# Sixteen steps against EspC: what the interface asks of a minibinder

Our target was the excreted virulence factor EspC, a type VII ESX diderm protein from Micromonosporaceae.

Target sequence: MSEGFETLPASLRDAGGLMGKAAEALEKEWTALDAKVQGMGDIFGDDDVGGLIGMSYQAAHEIAQENLSSVMEALGGFGEGLTDMAQNYEDAESALTETFRKFER

Starting minibinder: MSSKEELIEILSRISSKISELKEVIEEAFSEYPEDDEELREIYEEIVSKLDSVAPIIPAKILRAE

In silico complex, binder last:
């Protein structure tokens, strides 16, 4: 039994899992932001200054949301890539192990 | 807590979560011993888009005060 060490495939899978958790936490907070803003209606008030601030915020929010949505899609791809790489290393290790066993005496 | 303060707090948590996500992604990529060109391109795209989001959010919080 190999104990107390982490293989490269296991490290890659752990990184993928941590990335997924971090992405979910960010998505949760972004969803809370969206719900809070919509629930408040005009949160910047109805005077001239509040109107200008609200317009600036809305423009920045739209840009950030588009970029964040693209990031979430790309994170899915990155996580799948890490898992595939971990599997490739495991497959290569299994092939080498089987070769050595054939010549083991 | 006022509605404005609640919004600022949420935006602050988002900024913190973006920083945390970047750190996890960077660490995961640094453990990658050989480049898969497709994976590298995905990594670069993610970092670029996160960098585009983070500065906009904090600046708008500061200006809203």
């Amino acid at each position: 039994m190999s104990e107390g060490f982490e293989t490269l495939p296991a490290s890659l899978r752990d990184a993928g899992g941590l990335m997924g958790k971090a992405a979910e936490a960010l998505e949760k907070e972004w969803t809370a932001l969206d719900a809070k803003v919509q629930g408040m209606g005009d949160i910047f008030g109805d005077d001239d200054v509040g109107g200008l601030i609200g317009m600036s915020y809305q423009a920045a929010h739209e840009i950030a949301q588009e970029n964040l949505s693209s990031v979430m899609e790309a994170l899915g791809g990155f996580g799948e890539g890490l898992t595939d790489m971990a599997q490739n290393y495991e497959d290569a290790e299994s092939a080498l192990t089987e070769t050595f066993r054939k010549f083991e005496r | 807590m006022s509605s404005k303060e609640e919004l600022i707090e949420i935006l602050s948590r988002i900024s913190s979560k973006i920083s945390e996500l970047k750190e996890v992604i960077e660490e995961a990529f640094s453990e990658y011993p050989e480049d898969d060109e497709e994976l590298r391109e995905i990594y670069e795209e993610i970092v670029s888009k996160l960098d585009s989001v983070a500065p906009i959010i904090p600046a708008k919080i500061l200006r809203a005060e």

Structures and binding outcomes alike were computed, and no experiment stands behind them.

## Step 1: L11S / F29V / A64I

We began with three substitutions in the binder's two helices. In helix 1, L11 touched target L33 and F29 touched target F78. In helix 2, A64 only grazed target I53. What would you expect from L11→S / F29→V / A64→I?

The modelled interaction got weaker, and the starting design stayed the current lead. The model gave no trustworthy placement, so there were no new contacts to read. Two of the changes trimmed nonpolar side chains that had faced nonpolar target residues, which may have hurt, but the three were never separated.

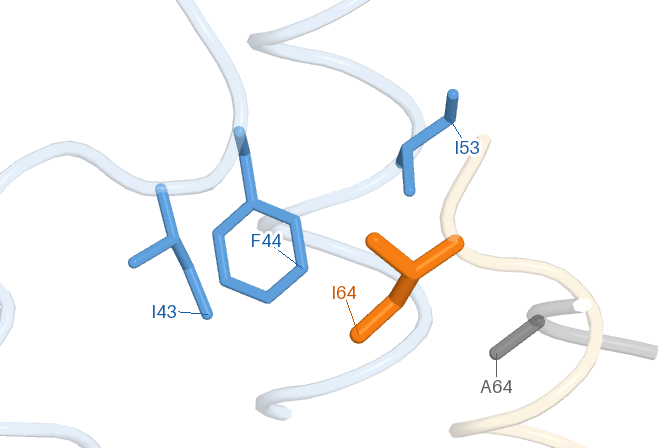
Close-up of A64→I, with the old side chain in gray, the new one in orange and target residues I43, F44 and I53 in blue. Each close-up shows one of several predicted models, with close polar atoms joined by dashes; a bond that most other predictions lack is treated as absent in the text.

## Step 2: K49E

Next came a single substitution, K49→E, in helix 2. The lysine hydrogen-bonded to target S70 and also lay against target V71.

By the model, this version was far less likely to bind, and the lead was unchanged. No reliable docked arrangement came back. The likely reason is charge: a positive side chain had become a negative one at a spot that had accommodated the lysine.

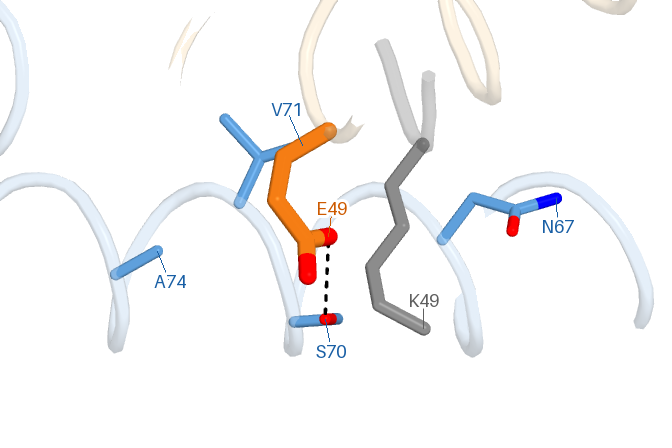
Close-up of K49→E, with target residues N67, S70, V71 and A74.

## Step 3: L7P / L39F / I57V

Here L7→P, in helix 1, was joined by L39→F and I57→V in helix 2. L7 sat loosely near target L33, V37, I43 and Y57. L39 touched target F78 and G81, while I57 had no lasting target contact.

The prediction was a weaker interaction, so nothing was carried forward. Again the model offered no dependable pose. Proline fits poorly inside a helix, which may have contributed, though this trio cannot tell us how much.

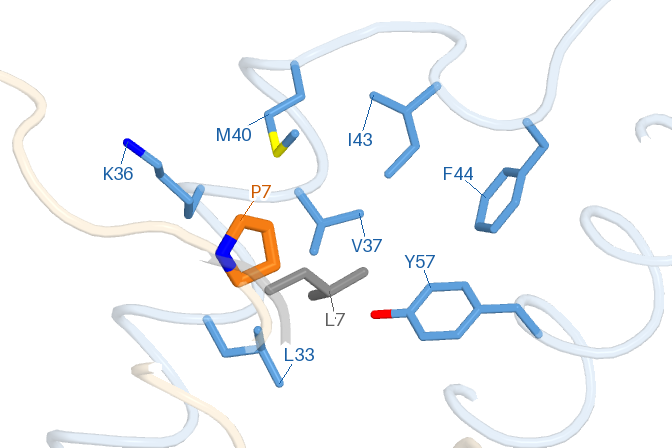
Close-up of L7→P, with target residues L33, K36, V37, M40, I43, F44 and Y57.

## Step 4: I25M / K60L / A64G

This step combined I25→M in helix 1 with K60→L and A64→G in helix 2. I25 rested on target M19 and L75. K60 had no steady partner on the target, and A64 still only grazed I53.

The model saw practically no difference, and the lead stood. M25 kept both of its predecessor's contacts, L60 reached target Y57 and A60, and G64 touched nothing steadily. Elsewhere, binder L7 gained Y57 and binder Y32 gained L12, while binder L21 lost A23. Swapping one nonpolar side chain for another probably explains why position 25 held its contacts.

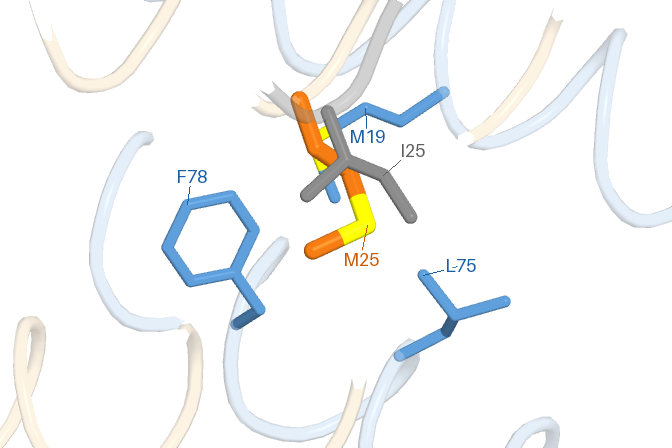
Close-up of I25→M, with target residues M19, L75 and F78.

## Step 5: R13K / I25V / I46R

Two helix 1 substitutions, R13→K and I25→V, arrived with I46→R in helix 2. R13 formed a salt bridge with target E29. I25 touched target M19 and L75, and I46 touched target A74 and L75.

The modelled interaction became much weaker, and the lead remained as it was. No credible pose emerged. I46→R brought a positive charge to a nonpolar patch, a plausible source of trouble, but its companions keep us from assigning the blame.

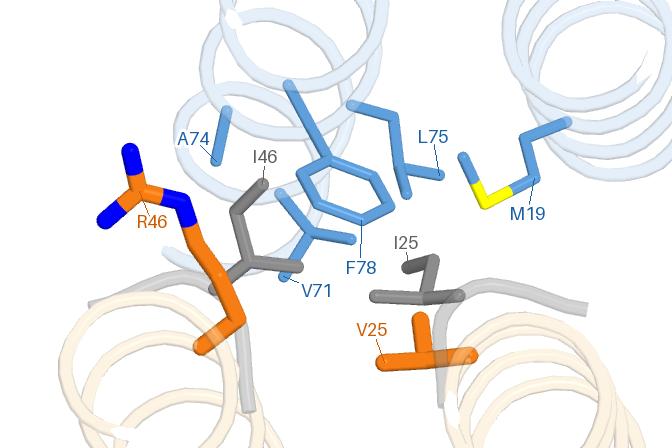
Close-up of I46→R and I25→V, with target residues M19, V71, A74, L75 and F78.

## Step 6: L7M

Position 7 returned, this time alone: L7→M. The leucine had made only loose contact with target L33, V37, I43 and Y57.

By the model, the design was now far more likely to bind, and M7 was carried forward in a new lead. M7 settled against target L33, M40 and Y57. Binder I10 also gained A32 and binder V53 gained W30, while binder S3 lost M40 and binder L21 lost A23. Methionine is longer and more flexible than leucine, which probably let it make firmer nonpolar contact.

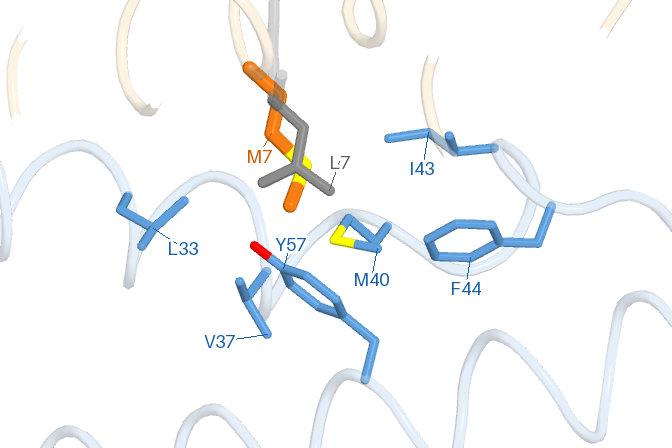
Close-up of L7→M, with target residues L33, V37, M40, I43, F44 and Y57.

## Step 7: L21E

With M7 in place, L21→E changed the middle of helix 1. The leucine lay against target A22 and L75.

The predicted interaction weakened drastically, and the current lead survived. The model found no convincing way to dock this version. A charged glutamate had replaced a nonpolar side chain beside nonpolar neighbors, the likeliest reason for the fall.

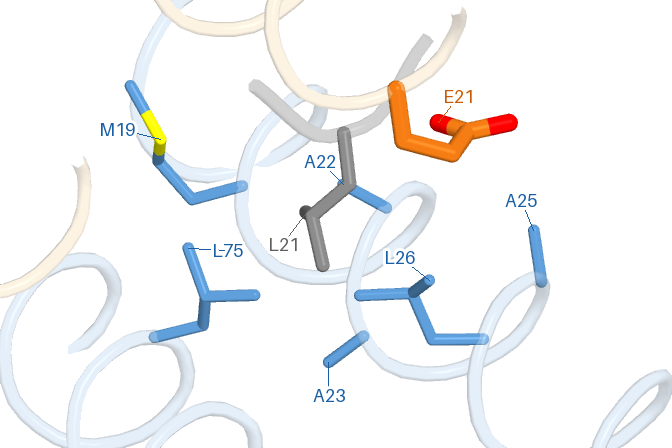
Close-up of L21→E, with target residues M19, A22, A23, A25, L26 and L75.

## Step 8: E45I

The next single substitution was E45→I, in helix 2. The glutamate stood at the edge of the interface, with only a slight approach to target S70.

By the model, this was less likely to bind, so E45 stayed. I45 found no steady target contact, and nearby binder K49 lost its hydrogen bond to S70. These contacts do not fully explain the result; one possibility is that a nonpolar side chain gained nothing beside a polar serine.

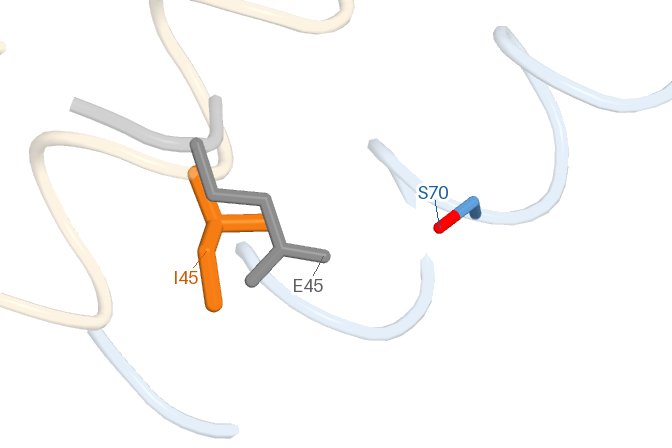
Close-up of E45→I, with target residue S70.

## Step 9: R63L

Near the end of helix 2, R63→L replaced an arginine that had no lasting contact with the target.

The modelled interaction came out level with the lead's, and the substitution was not adopted. L63 did touch target F44, a reasonable nonpolar pairing, but that one contact did not shift the prediction.

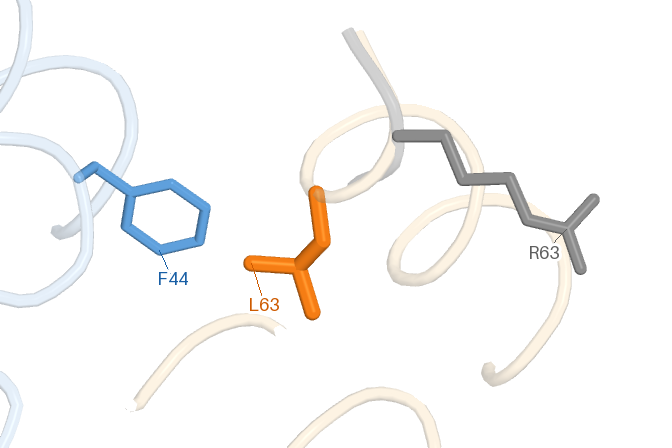
Close-up of R63→L near target residue F44, with the old binder laid onto the new pose.

## Step 10: S3M / Y32F / R63L

R63→L came back with S3→M, early in helix 1, and Y32→F, in the loop between the helices. In the lead, S3 touched target I43, Y32 touched target L82 and M85, and R63 touched nothing steadily.

Again the model called it even, and none of the three was kept. M3 spread over target G39, M40 and I43. F32 met L12, F78 and L82, while L63 had no steady contact this time. Binder L21 also regained A23. Larger nonpolar surface may explain M3's wider reach, yet the extra contacts brought no predicted gain.

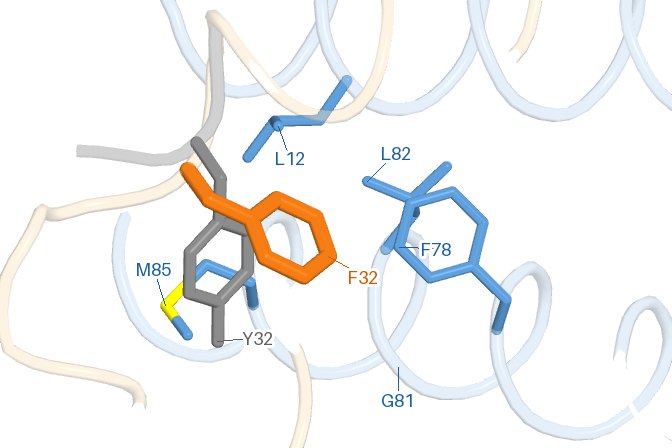
Close-up of Y32→F, with target residues L12, F78, G81, L82 and M85.

## Step 11: I18L / K60M / R63L

This combination paired I18→L in helix 1 with K60→M and R63→L in helix 2. I18 touched target L26; K60 and R63 had no steady target contacts.

The modelled interaction grew much stronger, and all three substitutions entered the new lead. L18 kept L26. M60 reached target Y57, A60 and H61, and L63 reached I53, S56 and Y57. Binder S3 gained M40, M7 gained V37 and L21 gained A23, while V53 lost W30. Added nonpolar contact at the end of helix 2 is a likely contributor. R63→L alone had changed nothing, so the gain came from the other two or from the combination.

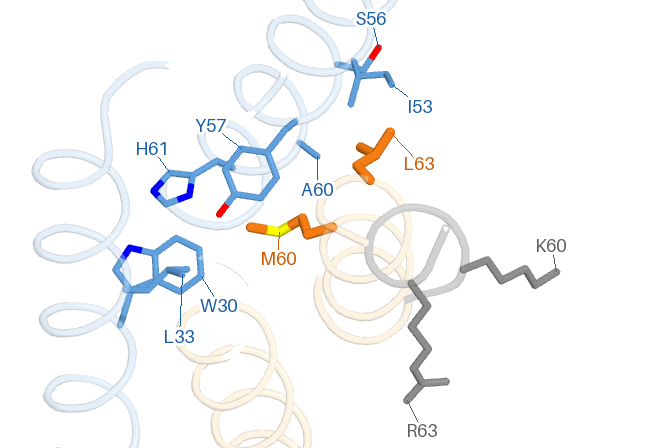
Close-up of K60→M and R63→L, with target residues W30, L33, I53, S56, Y57, A60 and H61, and the old binder laid onto the new pose.

## Step 12: E65Q

E65→Q changed the binder's last residue, which had no steady contact with the target.

The prediction hardly moved, and E65 stayed. Q65 made no steady contact either, which suits a position away from the interface. Elsewhere, binder L39 gained G81, while E31 lost its hydrogen bond to S11 and P33 lost L8.

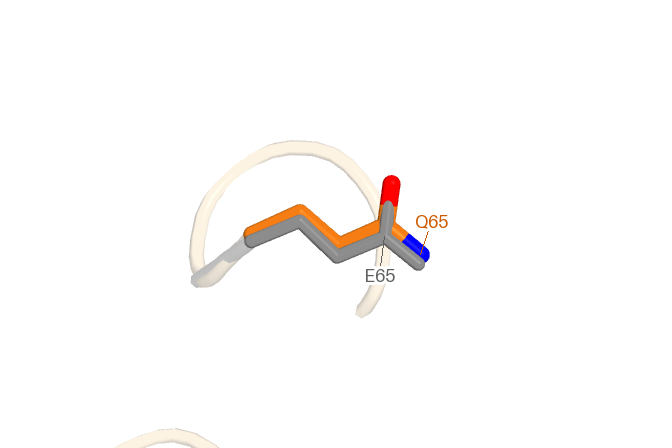
Close-up of E65→Q, where no target residue is close enough to be drawn.

## Step 13: M7F

Now M7→F tested an aromatic ring at position 7. In the current lead, M7 touched target V37, M40, I43 and Y57.

By the model, binding was about as likely as before, so methionine stayed. F7 kept V37, I43 and Y57, picked up L33 and K36, and gave up M40. Both side chains are large and nonpolar, which probably explains the near-equal result.

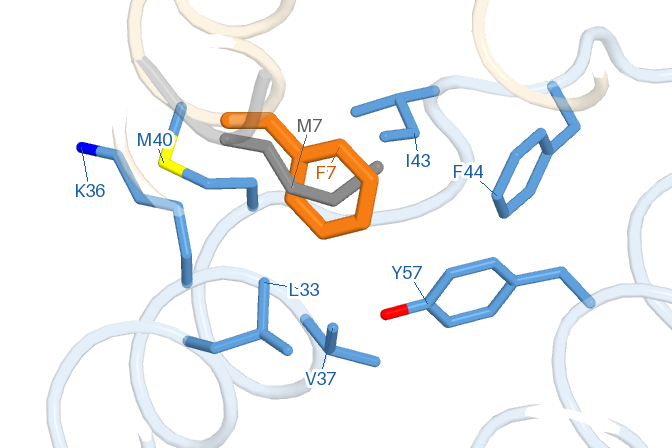
Close-up of M7→F, with target residues L33, K36, V37, M40, I43, F44 and Y57.

## Step 14: L11Q / R13N / L63I

Two substitutions in helix 1, L11→Q and R13→N, joined L63→I in helix 2. L11 touched target L33, R13 held its salt bridge with target E29, and L63 touched I53, S56 and Y57.

The modelled interaction weakened, and the lead kept its residues. Q11 held L33 and added a hydrogen bond to Y57. N13 stayed on E29 through a hydrogen bond, and I63 lost I53. Elsewhere, binder K4 gained F44 and L39 gained G81, but S3 lost M40 and M7 lost V37. Asparagine carries no charge, so the salt bridge was gone; that may have mattered, though the trio leaves it unproven.

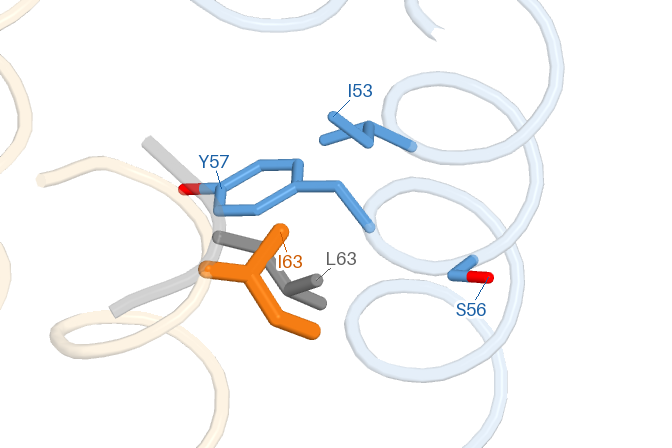
Close-up of L63→I, with target residues I53, S56 and Y57.

## Step 15: I42L / K49N / V53I

Three helix 2 positions changed together: I42→L / K49→N / V53→I. I42 touched target A74 and F78, K49 hydrogen-bonded to S70 and lay against V71, and V53 touched N67 and L68.

The model rated the result on a par with the lead, which did not change. L42 added G77, and I53 added A64. N49 lost S70 but touched N67 and V71, and binder E45 gained A74. Asparagine is neutral, so it avoided the charge reversal of K49→E, which may be why it was tolerated here.

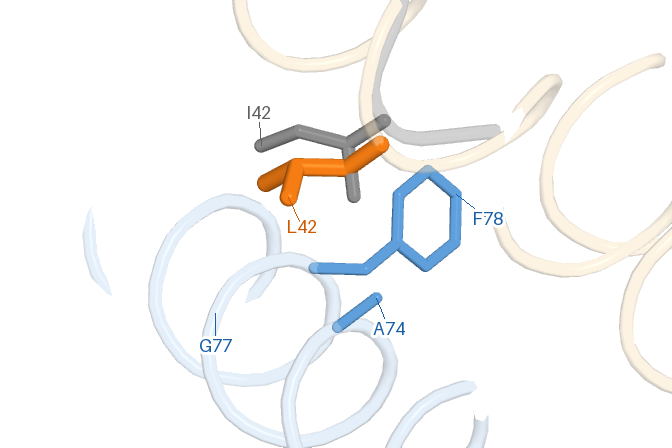
Close-up of I42→L, with target residues A74, G77 and F78.

## Step 16: S3M / Y32F / A64L

S3→M and Y32→F returned, now with A64→L near the end of helix 2. S3 touched target M40, Y32 touched L82 and M85, and A64 only skimmed F44.

The modelled interaction got stronger, and all three substitutions were carried into the lead. M3 touched K36 and M40, F32 moved to L8, S11, L12 and A15, and L64 met F44 and Y57. Binder I10 and K17 gained E29, and F29 gained M19; M7 lost V37, I14 lost L33 and L21 lost A23. More nonpolar surface at positions 3 and 64 probably helped, but the trio does not divide the credit.

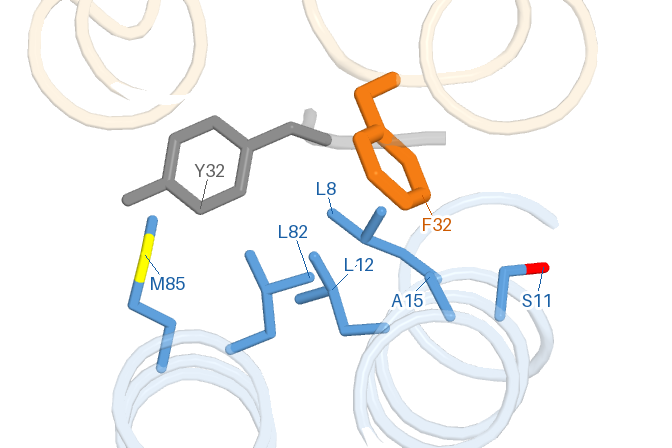
Close-up of Y32→F, with target residues L8, S11, L12, A15, L82 and M85.

## The final design

That last lead was the best design overall, and by the model far more likely to bind than the starting one. It carried S3M / L7M / I18L / Y32F / K60M / R63L / A64L.

Final minibinder: MSMKEEMIEILSRISSKLSELKEVIEEAFSEFPEDDEELREIYEEIVSKLDSVAPIIPAMILLLE

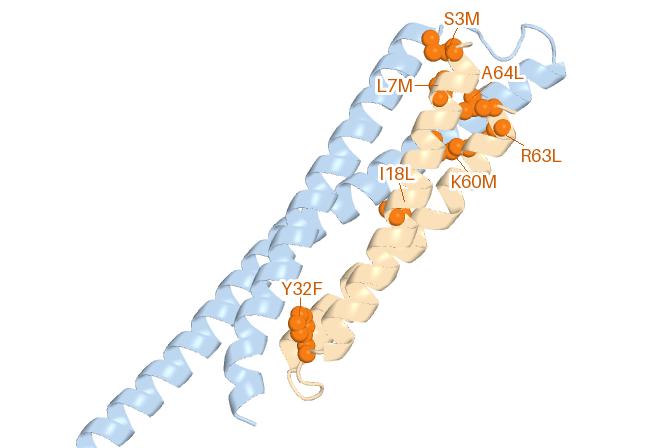
The whole final complex, with the target in pale blue, the binder in pale orange and the side chains that differ from the start as orange spheres.

## What this target wants from a binder

The predictions favor a long nonpolar face with charged residues at chosen points. The clearest lesson is binder position 7, among target L33, M40, I43 and Y57: methionine was much better than leucine, and phenylalanine matched it.

At the end of helix 2, nonpolar side chains at 60, 63 and 64 can meet target F44, I53, Y57 and A60. M60, L63 and L64 all arrived in winning combinations, but L63 alone was neutral, and other nonpolar choices at these positions sat in combinations that did not win. The predictions favor the set, not any one member.

Position 21, beside target A22 and L75, should stay nonpolar; glutamate there was heavily penalized. Position 25 tolerated methionine within a neutral trio. Arginine at 46 is suspect, though it was never tested alone.

Charge needs placing with care. In the final model, binder E6 pairs with target K36 and R13 with target E29. R13 is worth keeping, although its replacements were tested only in company. At 49, lysine suits the site near target S70, asparagine passed within a neutral trio, and glutamate is the one to avoid. At 45, glutamate was preferred to isoleucine, so more nonpolar surface is not always an improvement.